# A helical minibinder against a putative pre-16S rRNA nuclease

The target was a putative pre-16S rRNA nuclease from Betaproteobacteria: MSPPADVPAHFQTFLAFDFGLKRTGVATGNRLLRTATPQATIRAEGEARLAAAADRVKQWEPDALVVGVPFHPDGASHDNTARARKFARQLRGRCALPVYEVDERYSTTEALASGARDADAGAACIILEQFLRSLP

The starting design was a minibinder of 63 residues: MTRREREGYAELRQLDTVMTQLRAAAEEEIAAGRASPEEIAGVRRFMRGMQRRYRQVMRELAQ

Folding the sequences together gives this model.
Amino acid sequence: MSPPADVPAHFQTFLAFDFGLKRTGVATGNRLLRTATPQATIRAEGEARLAAAADRVKQWEPDALVVGVPFHPDGASHDNTARARKFARQLRGRCALPVYEVDERYSTTEALASGARDADAGAACIILEQFLRSLP
Amino acid sequence: MTRREREGYAELRQLDTVMTQLRAAAEEEIAAGRASPEEIAGVRRFMRGMQRRYRQVMRELAQ
């Protein structure tokens, strides 16, 4: 898998979100370790979800954000695809940081195989680790 | 001990482990001459975030 274009070398710390309607998984990571650490799941919807995510951004001071975007197995969009992309746009506007989207079709199998203790946080970790490992 | 308290202590241990690993990795990169100013700055930002979370969990456990 090719690394995302346009990720500057000085972007070193990232905060990732595994979007969900009621629960959004959160993970943090640093480019040096290329591993992710789970954070408490955001259990909120609508504006409260965005506000909670913005608070996490203030806490961790990341250089950029990562949002997992779900697709059907054949790559077709569904309702959560659009909602995740809207969340990513809202984060970009609210936090004034770059937001990278990661296709979740490739992360679900690793989350299940890992036996993640908090499935939402585990999925966010897999998303972020996939992203970090794709960087030069 | 409550579930919340167990989860809090587990998080403190995890934060400590990650901070230890990050320091060791950063020291290794510096010793090898591979550490860029950007990497060092990123490690420091991430370390600050972990330290803040550690203090927050400590405060929550004291309530």

The site combined the target's strand residues Thr13, Gly29 and Asn30 with neighbouring loops and a helix bearing Gln59 and Trp60. The binder's first helix lay along target Leu32, Leu33, Thr37 and Pro38. Its second ran from target His10 across the strands to Trp60 and the acidic Glu61 and Asp63.

All structures, and all judgements of whether a change strengthened, weakened or preserved binding, were computed rather than measured. Each step made substitutions in the best binder so far, called the template, and was compared with it.

## The second helix and the target's strands

The first step put arginine in place of Phe46, whose ring rested against target Thr13, Thr28, Gly29, Asn30 and Trp60. The arginine variant was predicted to bind far worse, and no reliable arrangement of the complex emerged. This partly enclosed position probably could not accommodate a long, charged side chain, which is costly to remove from water.

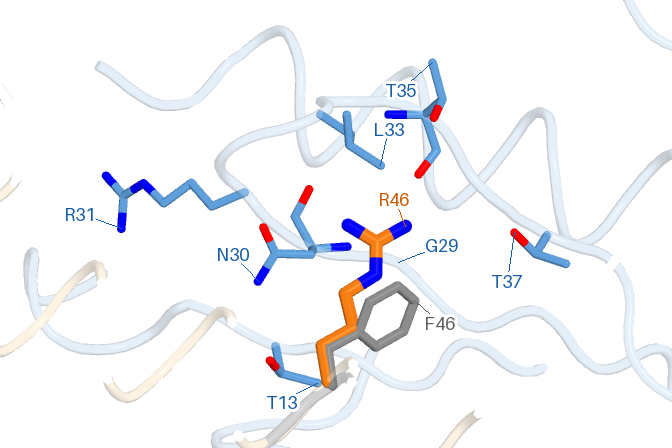
Arginine (orange) in place of binder Phe46 (gray), overlaid on the template's pose, with target residues including Thr13, Gly29 and Asn30 in blue. Dashes in these pictures mark polar contacts in a single prediction; the description keeps to bonds found in a majority of the models.

Next came alanine in place of Glu39, which only grazed target Gln12 and Leu32. This substitution tended to leave predicted binding alone, and the template was unchanged. Alanine settled against target Gln12, and the glutamate had apparently contributed little in this setting.

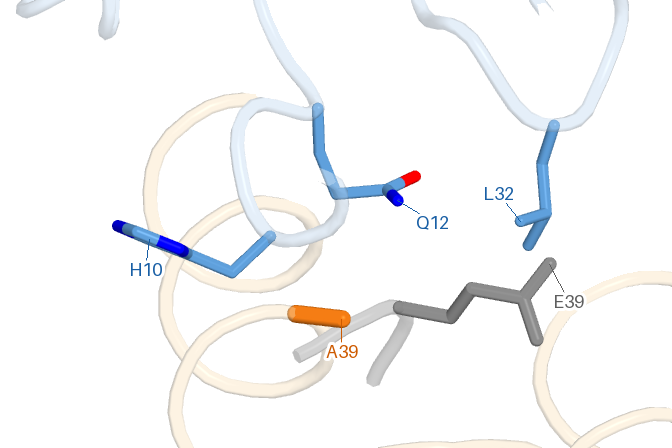
Alanine in place of binder Glu39, with target His10, Gln12 and Leu32.

The third step put glycine in place of Glu38, threonine in place of Val43 and glutamine in place of Phe46. Glu38 had leaned on target His10, Val43 had brushed target Asn30 and Leu32, and Phe46 had spanned the strands and target Trp60. When all three were introduced, modelled binding weakened. Gln46 met target Gly29 and hydrogen-bonded to Asn30 but no longer reached Thr13, Thr28 or Trp60. Gly38 gave up target His10, while Thr43 remained marginal. Lost packing may have outweighed the new bond, although glycine could also have loosened the helix.

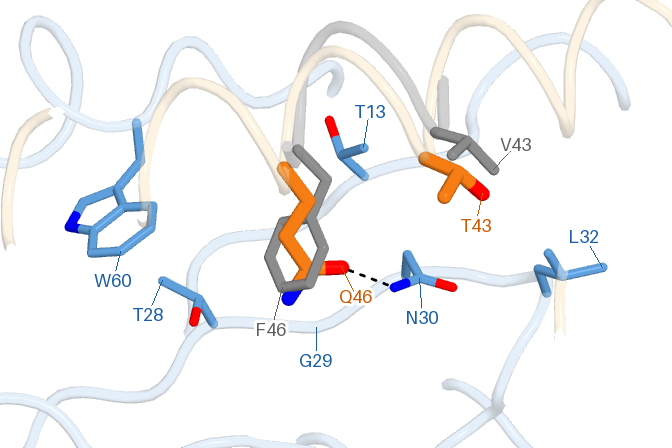
Glutamine and threonine in place of binder Phe46 and Val43, with target residues including Thr13, Asn30, Leu32 and Trp60.

Histidine in place of Phe46 was then combined with alanine in place of Gly49 and lysine in place of Arg53. All three old residues bordered target Trp60: Phe46 and Arg53 lay against it, while Gly49 skimmed it and Gln59. Predicted binding under these substitutions was greatly improved, and the variant became the template.

His46 retained target Thr13 and Trp60, and both Ala49 and Lys53 lay against the tryptophan. On the first helix, Gln21 gained contact with target Leu33, and Leu22 with target Asn30. Alanine plausibly filled a small gap and steadied the helix, but its share could not be separated from those of the other two.

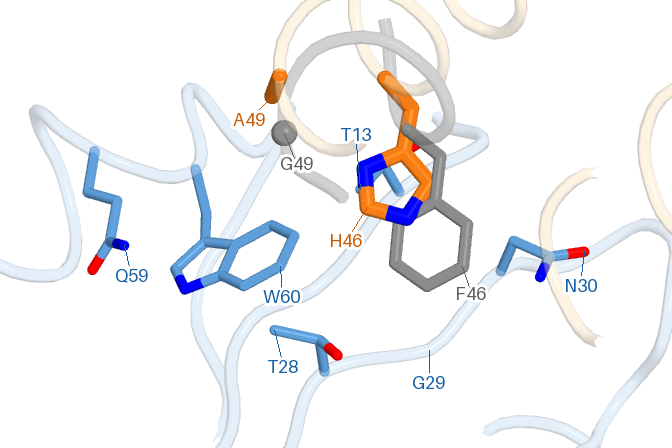
Histidine and alanine in place of binder Phe46 and Gly49, with target residues including Thr13, Asn30, Gln59 and Trp60.

## The target's leucine loop and Trp60

The fifth step put phenylalanine in place of Ala26, which scarcely reached target Leu32. The phenylalanine variant was predicted to bind about as well and was not kept. The ring made no more of that leucine than the methyl group had, suggesting a position outside the main contact surface.

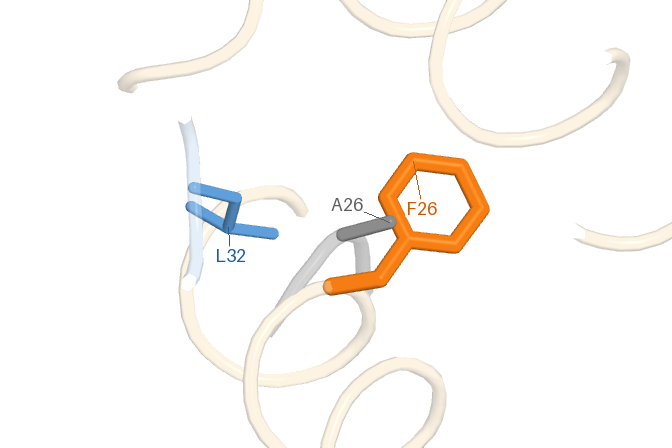
Phenylalanine in place of binder Ala26, with target Leu32.

Serine in place of Gln14, tyrosine in place of Gln21 and asparagine in place of Ala49 came together. Gln14 had touched target Thr37 and Pro38, Gln21 target Leu33, and Ala49 target Trp60. The combination tended to worsen computed binding severely. Ser14 found no lasting partner, and Tyr21 only grazed target Thr35. Asn49 stayed on target Trp60 and hydrogen-bonded to its backbone, but binder Leu22 lost target Asn30 and Leu32 as nearby contacts rearranged. The added bond apparently could not offset the disturbed packing.

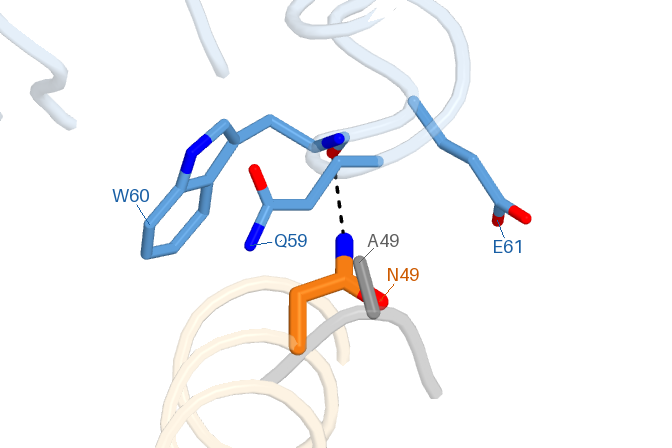
Asparagine in place of binder Ala49, with target Gln59, Trp60 and Glu61.

The seventh step placed lysine in place of Leu22, which nestled among target Asn30, Leu32 and Leu33. When lysine was introduced, predicted binding stayed about the same, and the template kept leucine. Lys22 still lay against target Leu33 and hydrogen-bonded to Thr35. Binder Val18 took over target Thr37 from Gln14, while binder Ala25 moved to target Leu33, which binder Gln21 left. Lysine's hydrocarbon stem and polar tip, together with these adjustments, may have compensated for the leucine.

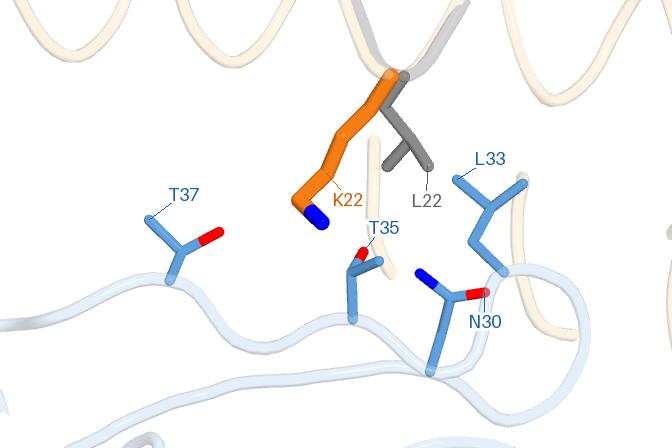
Lysine in place of binder Leu22, with the template overlaid on the new pose beside target Asn30, Leu33, Thr35 and Thr37.

The next variant carried asparagine in place of Gln14, histidine in place of Gly42 and leucine in place of Ala49. Gln14 had rested on target Thr37 and Pro38, Gly42 had just reached target Thr13, and Ala49 had sat on target Trp60. Modelled binding under these substitutions was greatly impaired. Asn14 had no stable contact, although His42 met target His10 and Gln12 and hydrogen-bonded to Asp63, and Leu49 reached target Trp60 and Glu61. Crowding at position 49 was one possible cause, but no single substitution could be blamed.

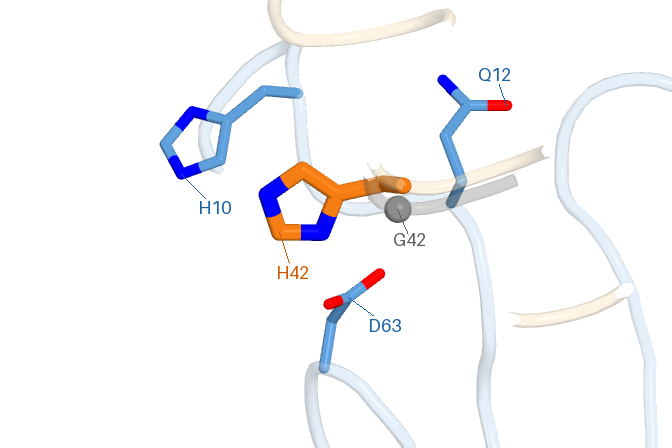
Histidine in place of binder Gly42, with target His10, Gln12 and Asp63.

The ninth step put tryptophan in place of Ala25, which abutted target Leu32. The tryptophan variant was predicted to bind far worse. Its ring touched both target Leu32 and Leu33, so the contacts alone did not explain the loss. Possibly the helix approached this loop too closely to carry such bulk without strain.

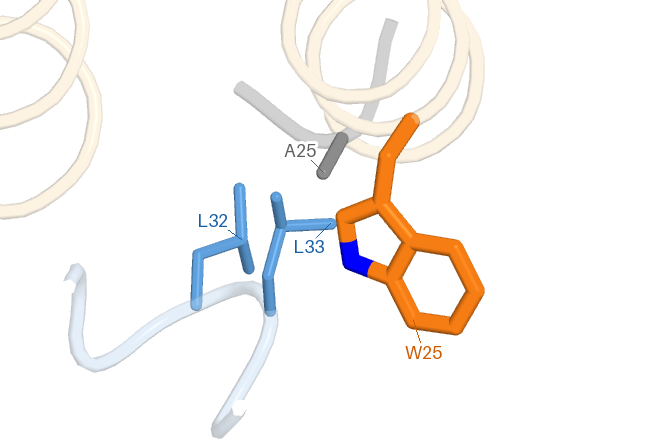
Tryptophan in place of binder Ala25, with target Leu32 and Leu33.

## The rim at target His10 and Gln12

Isoleucine was next tried in place of Glu38, which lay against target His10. The substitution tended to leave computed binding alone and was not retained. Isoleucine kept the same partner, suggesting that this contact did not depend on a negative charge.

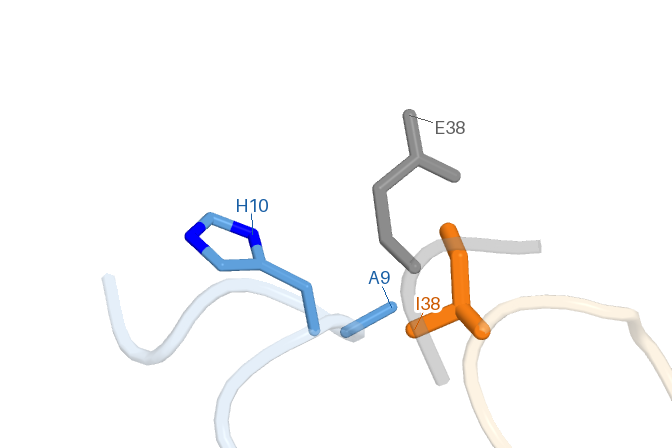
Isoleucine in place of binder Glu38, with target Ala9 and His10.

The eleventh step again put alanine in place of Glu39, which in the current template pressed against target His10 and Gln12. When alanine was introduced here, predicted binding improved, and the variant became the template. Ala39 rested on target Gln12. The same substitution had been neutral when the glutamate hardly reached the target, so the benefit may have come from removing a carboxylate that now sat closer to the surface.

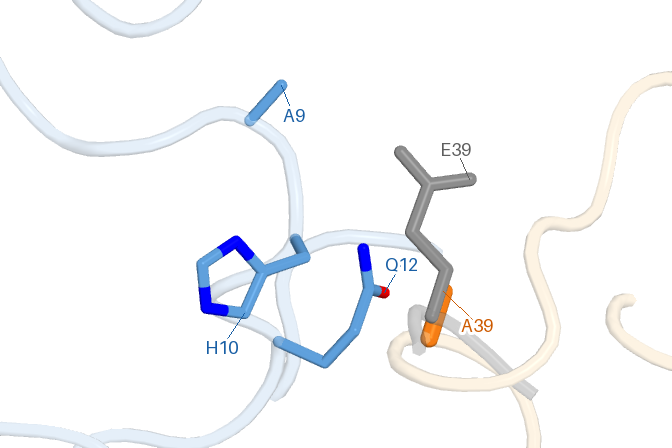
Alanine in place of binder Glu39, with target Ala9, His10 and Gln12.

## The face formed by both helices

Valine in place of Gln21 was combined with tyrosine in place of Ala49 and phenylalanine in place of Met50. The glutamine had touched target Leu33, and the other two target Trp60. Predicted binding under this combination was severely impaired. Val21 had no steady partner, Phe50 met target Thr37, and Tyr49 spread over target Thr28, Gln59 and Trp60 while hydrogen-bonding to Gln39. The whole binder shifted, and its Leu22 lost target Asn30 and Leu32. The two rings may have levered it out of its former seat.

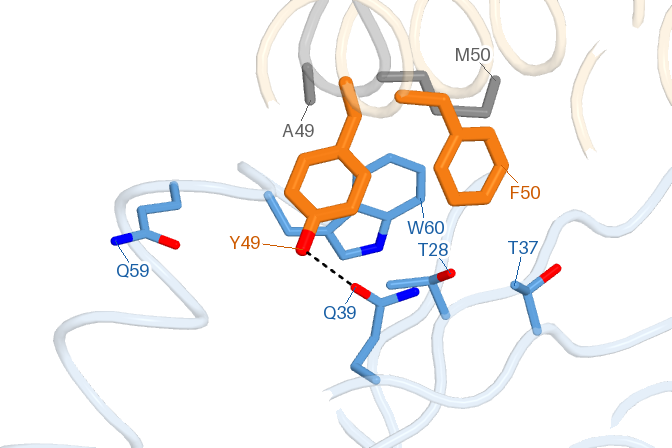
Tyrosine and phenylalanine in place of binder Ala49 and Met50, with target Thr28, Thr37, Gln39, Gln59 and Trp60.

The thirteenth step put phenylalanine in place of Gln21, glycine in place of Ala25 and lysine in place of Val43. The first two had rested on target Leu33 and Leu32 respectively, while Val43 had lightly touched target Gln12, Asn30 and Leu32. This variant was predicted to bind far worse and could not be placed on the target with confidence. A helix weakened by glycine or a charge beside target Leu32 might have contributed, but neither was tested alone.

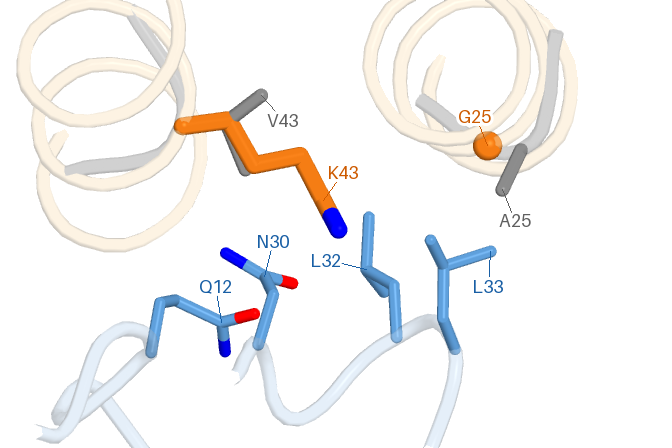
Lysine and glycine in place of binder Val43 and Ala25, overlaid on the template's pose, with target Gln12, Asn30, Leu32 and Leu33.

## Around target Thr13 and Asp63

Serine in place of Gly42 came with glycine in place of Ala49 and arginine in place of Lys53. Gly42 had skimmed target Thr13 and Asp63, and the others had lain on target Trp60. Together the substitutions tended to worsen modelled binding. Ser42 touched target Gln12 and hydrogen-bonded to Thr13 and Asp63, and binder Glu7 reached target Arg117. Arg53 stayed on target Trp60, but Gly49 made only faint contact. The result was consistent with a useful methyl group at position 49, without isolating it.

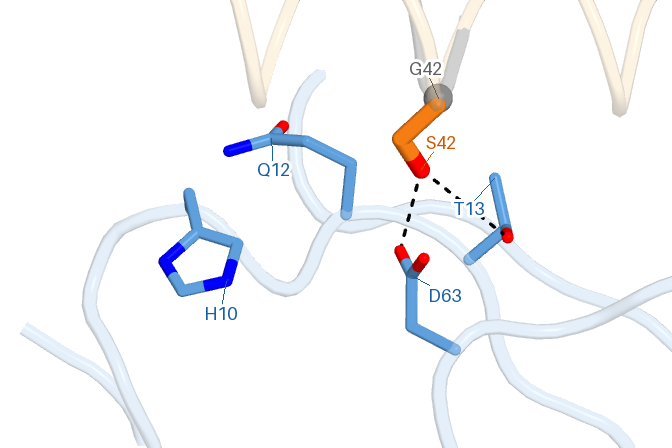
Serine in place of binder Gly42, with target His10, Gln12, Thr13 and Asp63.

The fifteenth step put arginine in place of Gly42, still only in glancing contact with target Thr13 and Asp63. When arginine was introduced, predicted binding improved, and this variant became the template. Arg42 lay along target Gln12, hydrogen-bonded to His10 and formed a salt bridge with Asp63. Binder His46 also gained a hydrogen bond to target Thr13. The long, positive side chain probably suited an opening beside the target's carboxylate that glycine had left empty.

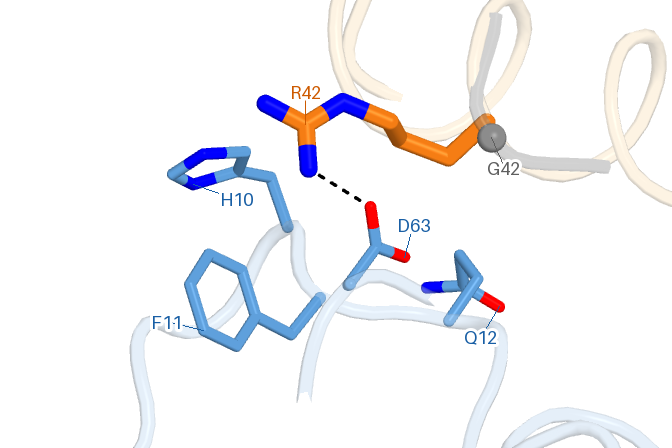
Arginine in place of binder Gly42, with target His10, Phe11, Gln12 and Asp63.

Histidine in place of Arg42, tyrosine in place of Val43 and leucine in place of His46 followed. Arg42 had made the contacts just described, Val43 had rested on target Gln12 and Leu32, and His46 had touched target Trp60 while hydrogen-bonding to Thr13 and Asn30. Computed binding under these substitutions was greatly impaired, and the model gave no dependable placement. Loss of the salt bridge, loss of the hydrogen bonds at position 46 and added bulk at position 43 were all plausible causes.

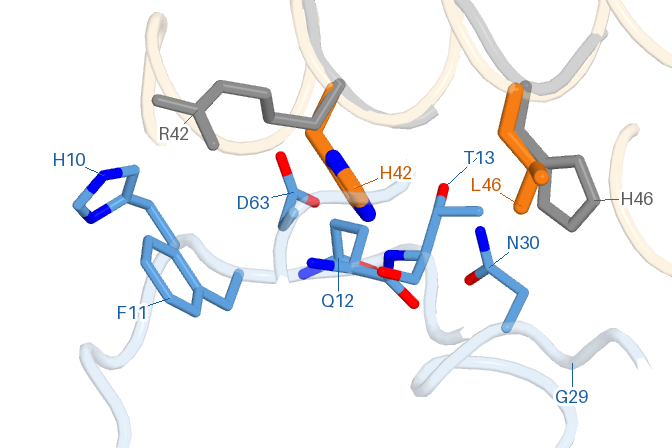
Histidine and leucine in place of binder Arg42 and His46, overlaid on the template's pose, with target residues including His10, Thr13, Asn30 and Asp63.

## The flanks at target Thr37 and Glu61

The seventeenth step put leucine in place of Val18, which brushed target Leu33 and Thr37. The leucine variant was predicted to bind worse. Leu18 settled on target Thr37, and binder Gln14 lost that contact. A similar exchange had accompanied lysine at position 22 without penalty, so it did not fully explain the decline.

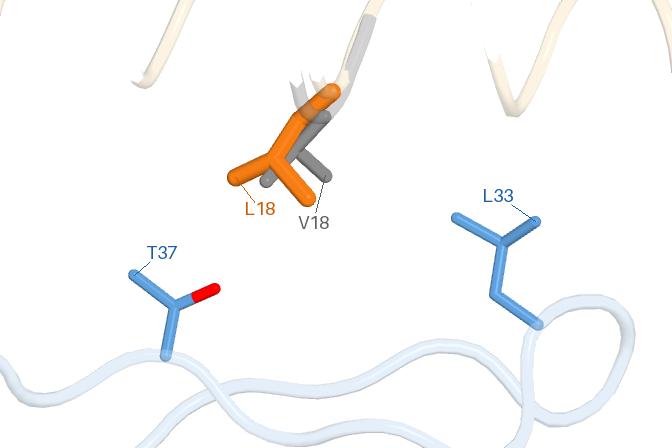
Leucine in place of binder Val18, with target Leu33 and Thr37.

Then came tyrosine in place of Arg45, which lay against target Glu61 and formed a salt bridge with Asp63. This substitution tended to worsen predicted binding sharply, leaving the binder's position uncertain. A rigid, neutral ring presumably could not replace a flexible positive side chain between the two acids, even with binder Arg42 nearby.

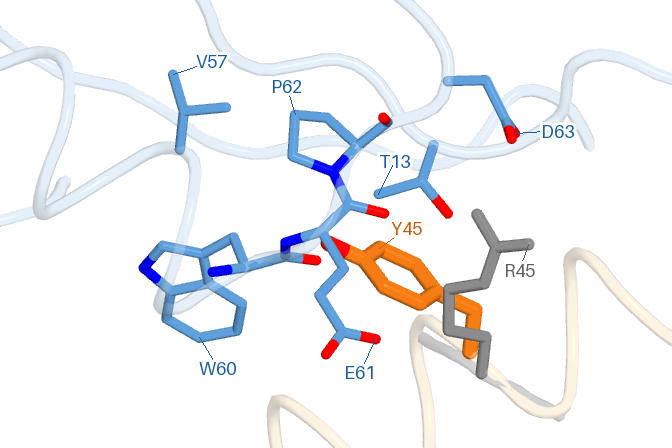
Tyrosine in place of binder Arg45, overlaid on the template's pose, with target residues including Trp60, Glu61 and Asp63.

The nineteenth step put leucine in place of Val18, proline in place of Leu22 and aspartate in place of Glu38. Val18 had grazed target Leu33 and Thr37, Leu22 had met target Asn30, Leu32 and Leu33, and Glu38 had leaned on target His10. When the three were introduced, modelled binding weakened greatly, and no trustworthy complex resulted. Proline probably disrupted the first helix, although Leu18 had already been unfavorable alone.

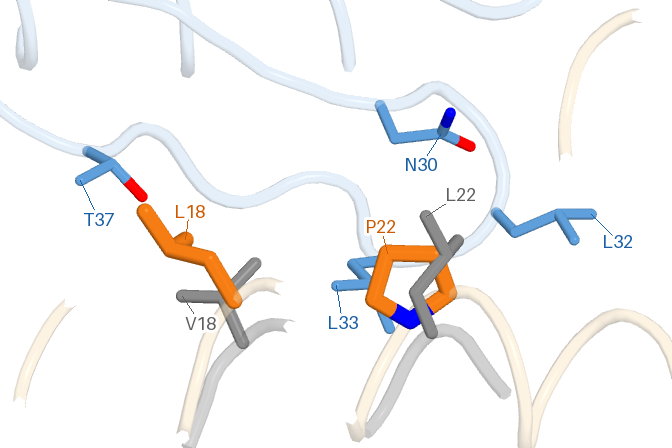
Proline and leucine in place of binder Leu22 and Val18, overlaid on the template's pose, with target Asn30, Leu32, Leu33 and Thr37.

## The interface as a whole

The best design was the template established in the fifteenth step: MTRREREGYAELRQLDTVMTQLRAAAEEEIAAGRASPEAIARVRRHMRAMQRKYRQVMRELAQ

It differed from the start by Ala39, Arg42, His46, Ala49 and Lys53. It was predicted to bind far better, with a confidently modelled interface.

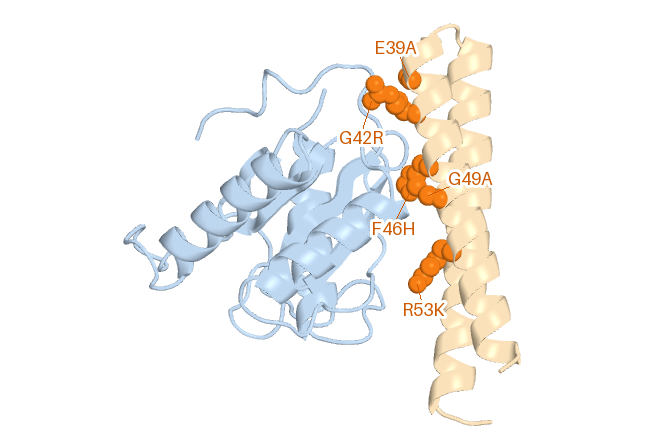
The final complex, with the target in pale blue, the binder in pale orange and the side chains that differ from the start as orange spheres.

The predictions favored a second helix that presented positive side chains to the target's acidic patch. Binder Arg42 and Arg45 paired with target Asp63, each supported by a single substitution, while binder Arg52, never varied, paired with target Glu61. At the centre they favored binder His46, Ala49 and Lys53 as a set, gathered with Met50 around target Trp60, the histidine also hydrogen-bonding to the strands. Once that set was present, alanine was preferred to glutamate at binder position 39.

On the first helix, the predictions favored a small side chain at position 25 against target Leu32, and valine over leucine at position 18. The binder tolerated lysine at 22, phenylalanine at 26 and isoleucine at 38. The clearest choices to avoid were arginine at 46, tyrosine at 45 and tryptophan at 25. Residues larger than alanine at 49, lysine or tyrosine at 43 and proline at 22 appeared only in poorly ranked combinations and remained suspect. Extra contacts did not by themselves improve predicted binding, which appeared to depend on complementary charge and on side chains sized to the available space.